# Fitting a minibinder to a DUF3465 protein

How can one binder suit both a greasy stretch of loop and helix and a set of strands where aromatic, polar and charged side chains sit together? That is the problem posed by this site on a DUF3465 domain-containing protein from Acetobacteraceae. All structures and binding effects described here are computed predictions rather than measurements.

Target sequence: MMAATRWPLRGVMGLAALLAVQGAFAPAAHARHHRHRHEAHEESARTGGEGKEKAQPITSPVPESCDNSKFLADLRAAESAQAPHPDRVEHVCGHVMTVAPAKRTRSGLHGYFYVDVGQGVSIRIVSDLDRMTAPTWPWVAKGDQTDVLGRYYYDNPQSQGIDWTHHGTGKSWPVEGYVVVNGTRYQ

Starting minibinder, 90 residues: PERTYTAEELRSIYRRYMRAGDYENARELKEQFMMDLFMANGDDDTSADRAARRRAEAADPDGRGPAGRARRERERRDRRNARLMREIFQ

Folding the sequences together gives this model.
């Protein structure tokens, strides 16, 4: 393993005011304690290359209005499963929590934000900015009310979200998506 | 310079929020941390990149080529991140 990793966490209000012990955050002392010498946690060889085909995407029925309860049920089911979960169409509403800078990937420029969908749950929205008709990112801000139609994917708790929030379809996904922000529709 | 935090410091902060019943700030800390993990990685979990990944893996059925190596690296990262999330936010 490497030296202790640190994170900036600039978005959390009042974070600095909660740190009472100043010496406890001296980087040098902590950095030495978390060094790992090698990848001792590497799994043994895999028995198969790629798994079986995931179940076919579930694209119908498309909820005509926000249905956070359906989404939460699908999320709970995905968390209970021990295998990849099929992509599903979801229609959720809620206010924006965290907004990230745009990130350029091999497939284009993407915007990311979290939406509070109730019951203490937030979900990441992944917008393909190159495929949307929208202003320059960001076009959402913390506290904005949103209505999102897209494709819910789940690989694991840290790798899940709602994408395909744009106009147009593809062979793998036949449902046009969008994001409505304070009554203004982007897609 | 921007202040940074170790996993232990984040756990302490998270637990203080939770003990105080400040669930909104506790959740925001968790979200910001998950976003920081995501933004620090070079990998992309968008629809187009996931589809390309699946095609590359299908073309590497033994898992001995570049796609198989990339999958194993991604899986190791995901396990590490899951452990870290449990360490901080259990």
């Amino acid at each position: 393993m490497m030296a202790a990793t640190r994170w900036p966490l600039r978005g959390v209000m009042g974070l600095a005011a909660l740190l009472a012990v100043q010496g406890a955050f001296a980087p040098a002392a902590h950095a030495r304690h978390h060094r790992h010498r090698h990848e001792a946690h590497e799994e043994s060889a895999r028995t198969g290359g790629e798994g079986k085909e995931k179940a076919q995407p579930i694209t119908s029925p498309v909820p005509e209005s926000c249905d956070n309860s359906k989404f939460l049920a699908d999320l709970r089911a995905a968390e209970s499963a021990q295998a990849p979960h099929p992509d599903r169409v979801e229609h959720v509403c809620g206010h924006v929590m965290t907004v990230a800078p745009a990130k350029r990937t091999r497939s284009g420029l993407h915007g990311y934000f979290y939406v509070d969908v109730g019951q203490g749950v937030s979900i990441r929205i992944v917008s393909d900015l190159d495929r949307m008709t929208a202003p320059t990112w960001p076009w959402v801000a913390k506290g904005d009310q949103t209505d999102v139609l897209g494709r819910y994917y789940y690989d694991n708790p840290q790798s899940q979200g709602i994408d395909w929030t744009h106009h147009g379809t593809g062979k793998s996904w036949p449902v046009e998506g969008y994001v409505v922000v304070n009554g203004t529709r982007y897609q | 310079p921007e202040r940074t935090y170790t996993a232990e410091e984040l756990r302490s902060i998270y637990r203080r929020y939770m003990r105080a019943g400040d669930y909104e700030n506790a959740r925001e800390l968790k979200e910001q941390f998950m976003m920081d993990l995501f933004m620090a990685n070079g990998d992309d979990d968008t629809s187009a990149d996931r589809a390309a990944r699946r095609r590359a893996e299908a073309a590497d059925p033994d898992g001995r080529g570049p796609a198989g190596r990339a999958r194993r690296e991604r899986e190791r990262r995901d396990r590490r991140n899951a452990r870290l999330m449990r360490e901080i936010f259990q």

Each trial makes substitutions in the parent sequence, the best binder so far, and they carry forward only if the variant ranks better.

## Helix 2 and the target's N-terminal stretch

Trial 1. Binder R27 forms a salt bridge with target D116, L37 rests against target W7, and A48 grazes target S107. What does R27S+L37A+A48R do?

Prediction: The variant ranks worse. S27 loses the bridge and A37 the packing, while R48 pairs with target D128 but sits near positive R131. Lost contacts and repulsion may both contribute.

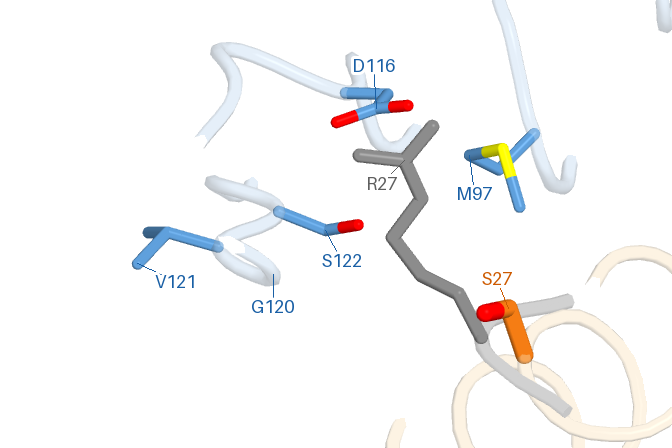
R27S, with the old side chain gray, the new one orange, and target residues including M97, D116 and G120 blue. Each close-up shows one of several predicted models, with close polar atoms joined by dashes; the text goes by what most predictions agree on, which may be fewer bonds.

Trial 2. Binder E9, in helix 1, pairs with target R6 and touches F25; binder R79 has no stable partner. How does E9M+R79Q fare?

Prediction: It ranks about the same. M9 only brushes target R6 and Q79 stays free, suggesting that this salt bridge is dispensable.

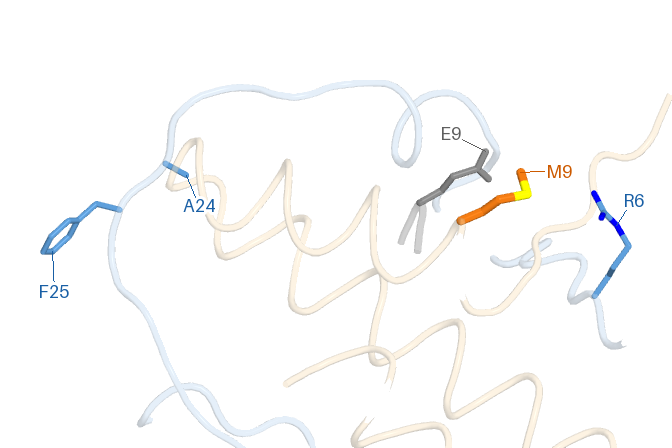
E9M beside target R6, A24 and F25.

Trial 3. Binder F33 lies against target W7. What happens when it changes along with E9, the partner of target R6, in E9Q+F33L?

Prediction: Predicted affinity holds steady. Q9 gives up the bridge, while L33 still meets target W7, so an aromatic ring seems unnecessary there.

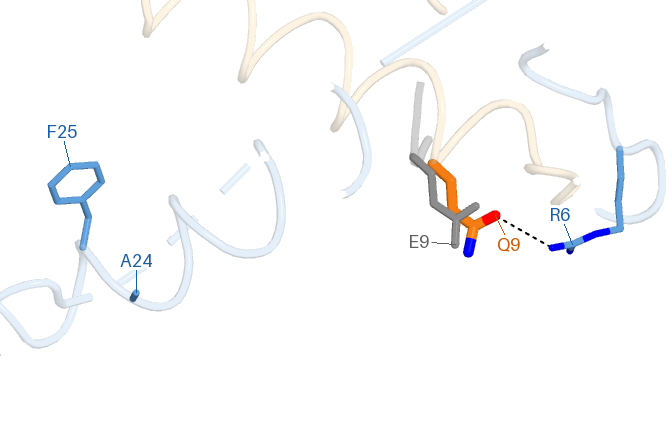
E9Q with target R6, A24 and F25.

Trial 4. Binder D36 skims target W7, P8 and L9, R71 lies near target R46, and A82 grazes target Q158. What follows from D36Y+R71A+A82S?

Prediction: The ranking hardly moves. Y36 settles against target W7 and P8, A71 removes a like-charge encounter, and S82 remains marginal. Packing lost by binder Y5 as the pose shifts may offset any gain.

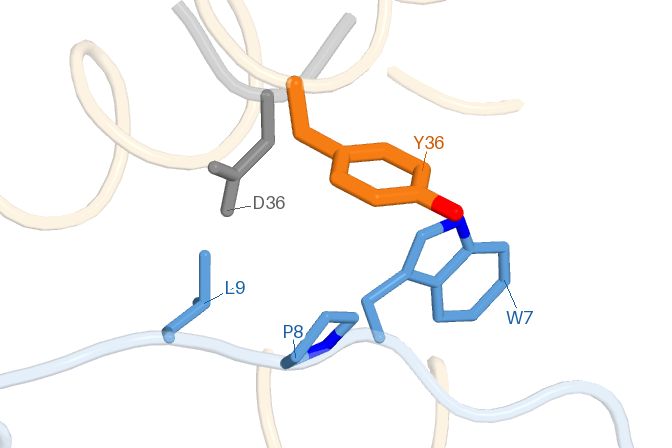
D36Y beside target W7, P8 and L9.

## The binder's loops and the target's strands

Trial 5. Binder loop residue T46 hydrogen-bonds to target S107 and touches H110; binder E75 makes no lasting contact. What is expected of T46S+E75G?

Prediction: Little changes. S46 keeps both interactions, probably because serine retains the hydroxyl, and G75 finds no partner.

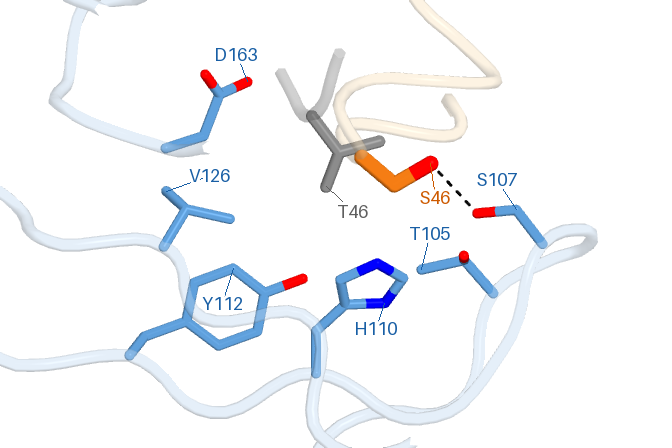
T46S among target T105, S107, H110 and Y112.

Trial 6. Binder R27 bridges to target D116 and hydrogen-bonds to the backbone of target G120. What does R27L do alone?

Prediction: Predicted affinity stays level. Leucine lies against target M97 and G120, so nonpolar packing may compensate for the lost polar bonds.

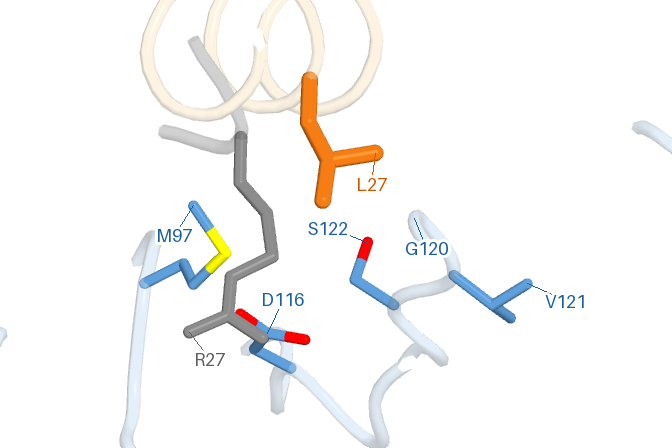
R27L beside target M97, D116 and G120.

Trial 7. Binder R27 pairs with target D116, M39 contacts target K103 and Y112, and T46 bonds to target S107. Where does R27I+M39A+T46I rank?

Prediction: It ranks worse. I27 meets target M97 and G120, A39 loses contact, and I46 touches target H110 and Y112 without the hydrogen bond. The missing methionine or hydroxyl could be responsible, but neither is isolated.

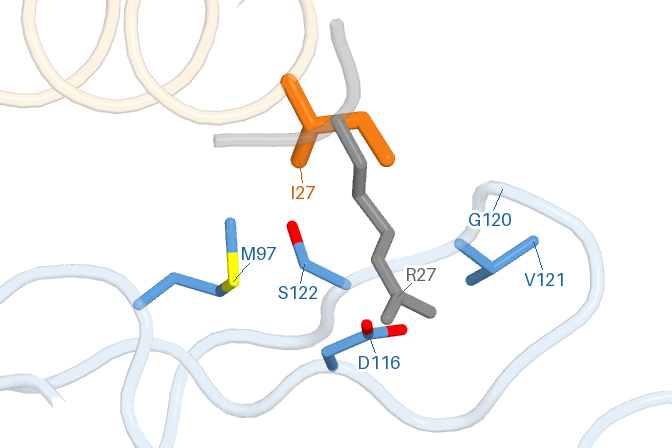
R27I with target M97, D116 and G120.

Trial 8. Binder T4 hydrogen-bonds to target R6 and leans on W7, while binder R79 is unengaged. How does T4S+R79H compare?

Prediction: It ranks alongside the parent sequence. S4 loses target W7 but preserves the hydrogen bonds, which may be enough; H79 remains unengaged.

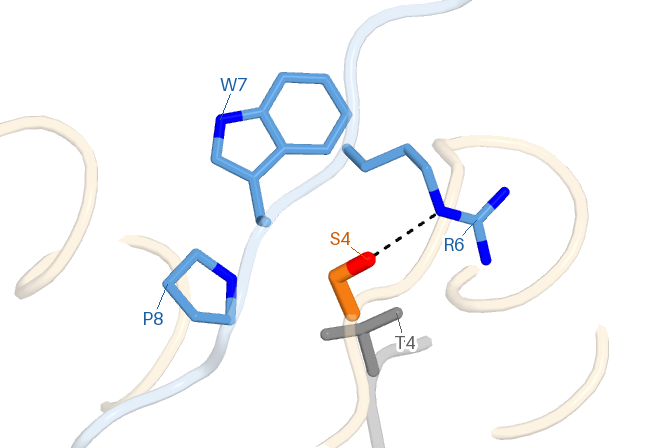
T4S beside target R6, W7 and P8.

Trial 9. Binder loop residue D45 forms a salt bridge with target R124 and a hydrogen bond with Y153; binder D60 has no steady partner. What does D45G+D60A do?

Prediction: Predicted affinity rises, and both substitutions join the parent sequence. G45 merely brushes target Y153 and A60 stays free, so their contacts do not explain the gain. The pose shifts; glycine may relax the loop or avoid the cost of stripping water from a carboxylate, though D60A could also contribute.

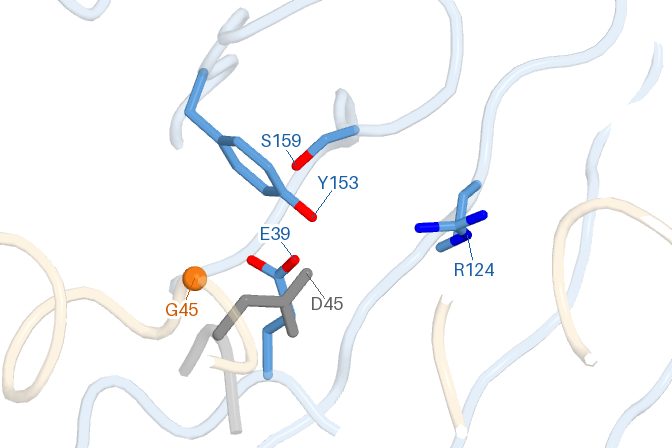
D45G among target E39, R124, Y153 and S159.

Trial 10. Binder D22, in the loop before helix 2, has no lasting target contact. What comes of D22W?

Prediction: It is expected to hurt. W22 reaches target W7, but the binder moves and its T4 loses a hydrogen bond and packing with target R6. The new contact may compete with a better arrangement.

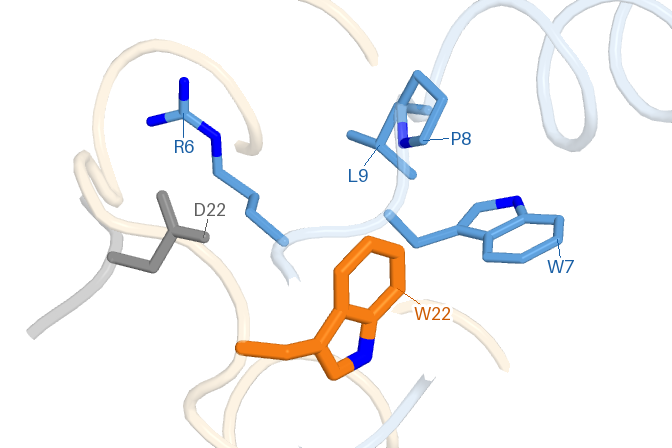
D22W near target R6, W7, P8 and L9, with the old binder overlaid on the new pose.

## Helices 2 and 3 along the strands

Trial 11. Binder R27 now touches target M97 and G120 and bonds to D116 and S122. Binder S47, in helix 3, contacts target R151. How does R27L+S47N fare?

Prediction: Predicted affinity decreases. L27 keeps its packing without the polar bonds, while N47 adds hydrogen bonds to target D87 and D163. Since R27L was neutral earlier, suspicion falls on S47N, although its contacts reveal no cause.

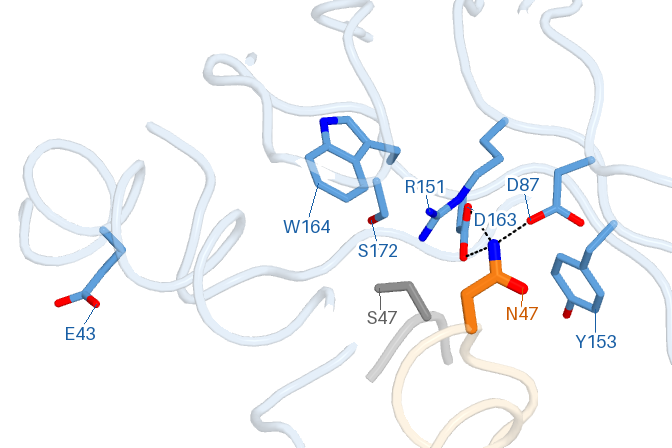
S47N among target D87, R151, Y153 and D163.

Trial 12. Binder E24 only skims target M97 and K142. What is the effect of E24I?

Prediction: The ranking is essentially unchanged. I24 finds no stable contact, so its hydrophobic surface probably goes unused.

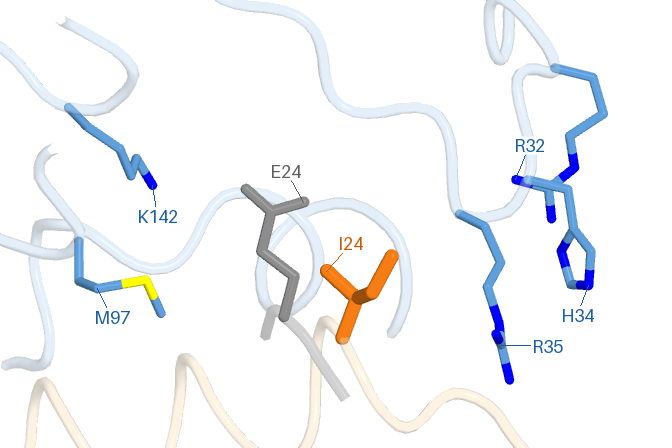
E24I with target H34, M97 and K142.

Trial 13. Binder T4 bonds to target R6, and F38, in helix 2, lies against target Y112 and R124. What happens with T4V+F38D?

Prediction: Predicted affinity falls sharply. V4 loses its hydrogen bonds and touches target A4; D38 trades packing for a salt bridge with target R124. Binder Y5 also loses its backbone pairing with target W7. Both ends of the interface appear disturbed, so the blame cannot be divided.

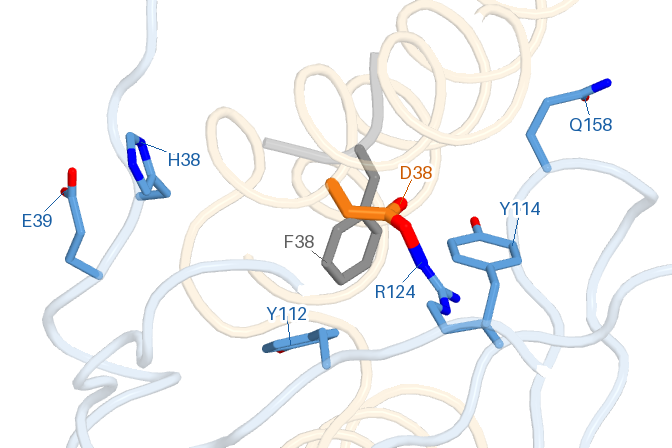
F38D among target Y112, Y114 and R124.

Trial 14. Binder D22 lacks a partner, while R27 bonds to target D116 and S122. Where does D22F+R27L rank?

Prediction: It is roughly level with the parent sequence. F22 makes no steady contact, and L27 meets target M97, G120 and S122, apparently another even exchange.

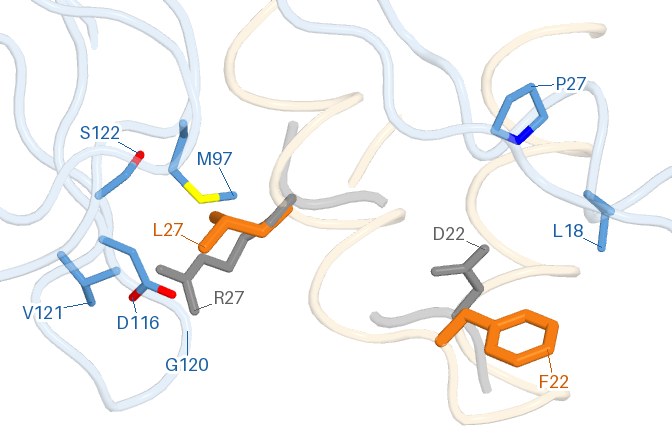
R27L and D22F with target L18, M97, G120 and S122.

Trial 15. Binder M34 rests on target Y114. What does M34N do?

Prediction: Predicted affinity scarcely changes. N34 instead touches target Q158 and hydrogen-bonds to its backbone, perhaps making up for the lost packing.

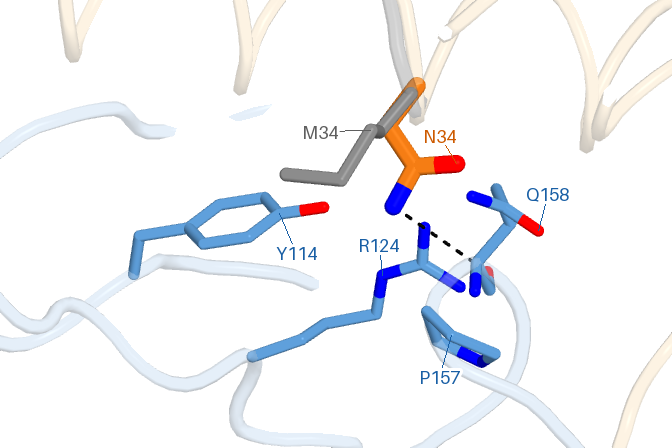
M34N beside target Y114, P157 and Q158.

Trial 16. Binder R53, in helix 3, forms a salt bridge with target D155. How does R53H compare?

Prediction: It ranks about the same, although H53 loses the contact. Water competes for charged groups, which may leave this bridge worth little.

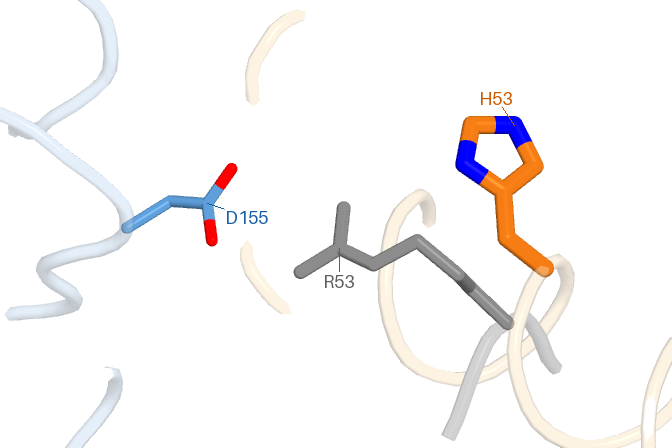
R53H with target D155.

Trial 17. Binder E31, in helix 2, lies against target M97 and Y114 and hydrogen-bonds to target T98 and S122. What is expected of E31T?

Prediction: It is expected to help, and enters the parent sequence. T31 lets go of target T98 but retains the other contacts. A small, neutral hydroxyl group plausibly suits this partly nonpolar patch better than a charge.

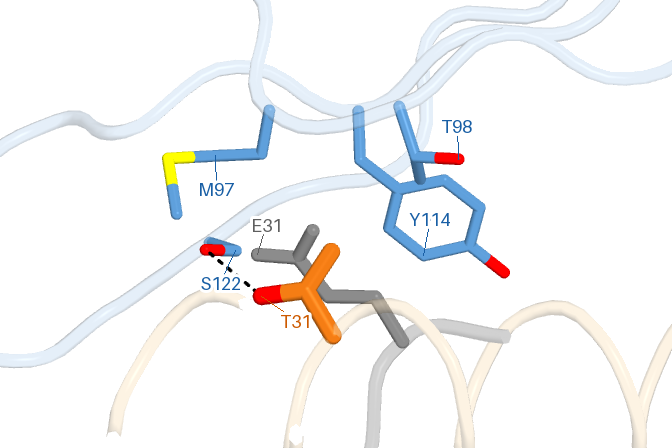
E31T among target M97, T98, Y114 and S122.

Trial 18. Binder Y17, in helix 1, touches target L15, R27 pairs with target D116, and D36 bonds to the target backbone at L9 and R10. What follows from Y17L+R27L+D36Y?

Prediction: Predicted affinity increases, and all three are kept. L17 meets target L18; L27 nestles against target M97, D116, G120 and V121; Y36 covers target W7 and P8 and hydrogen-bonds to R10. Broader nonpolar packing is a likely reason. No single substitution earns the credit, especially as R27L and D36Y appeared in neutral variants earlier.

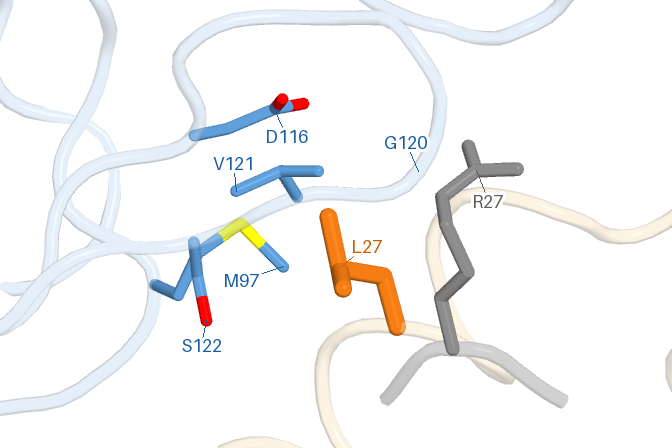
R27L among target M97, D116, G120 and V121.

## The whole interface

The best design carries Y17L+R27L+E31T+D36Y+D45G+D60A. It ranks far better than the start, and its interface is predicted with confidence.

Final sequence: PERTYTAEELRSIYRRLMRAGDYENALELKTQFMMYLFMANGDDGTSADRAARRRAEAAAPDGRGPAGRARRERERRDRRNARLMREIFQ

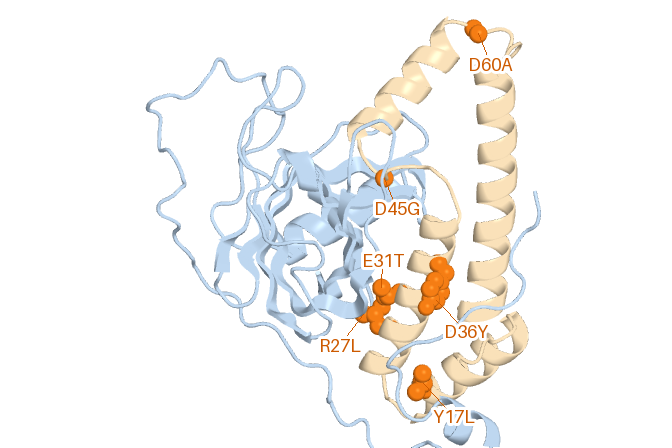
The final complex, with the target pale blue, the binder pale orange, and side chains that differ from the start as orange spheres.

Along the target's N-terminal stretch, the predictions favor hydrogen bonds from binder T4 and the Y5 backbone, with hydrophobic cover from L10, I13, L17, L29, F33 and Y36. Serine at 4 and leucine at 33 appear acceptable.

Against the strands and neighboring loops, they favor a small, neutral hydrogen-bonding residue at binder position 31, the one gain traced to a single substitution. Combined trials also support leucine at 27, phenylalanine at 38, methionine at 39, glycine at 45, and small hydroxyl side chains at 46 and 47.

Salt bridges from binder positions 9, 27, 45 and 53 appear dispensable. The predictions disfavor tryptophan at 22, combinations that trim L37 or M39 to alanine, and above all, removing the hydroxyl at 4 while replacing the ring at 38 with a charge.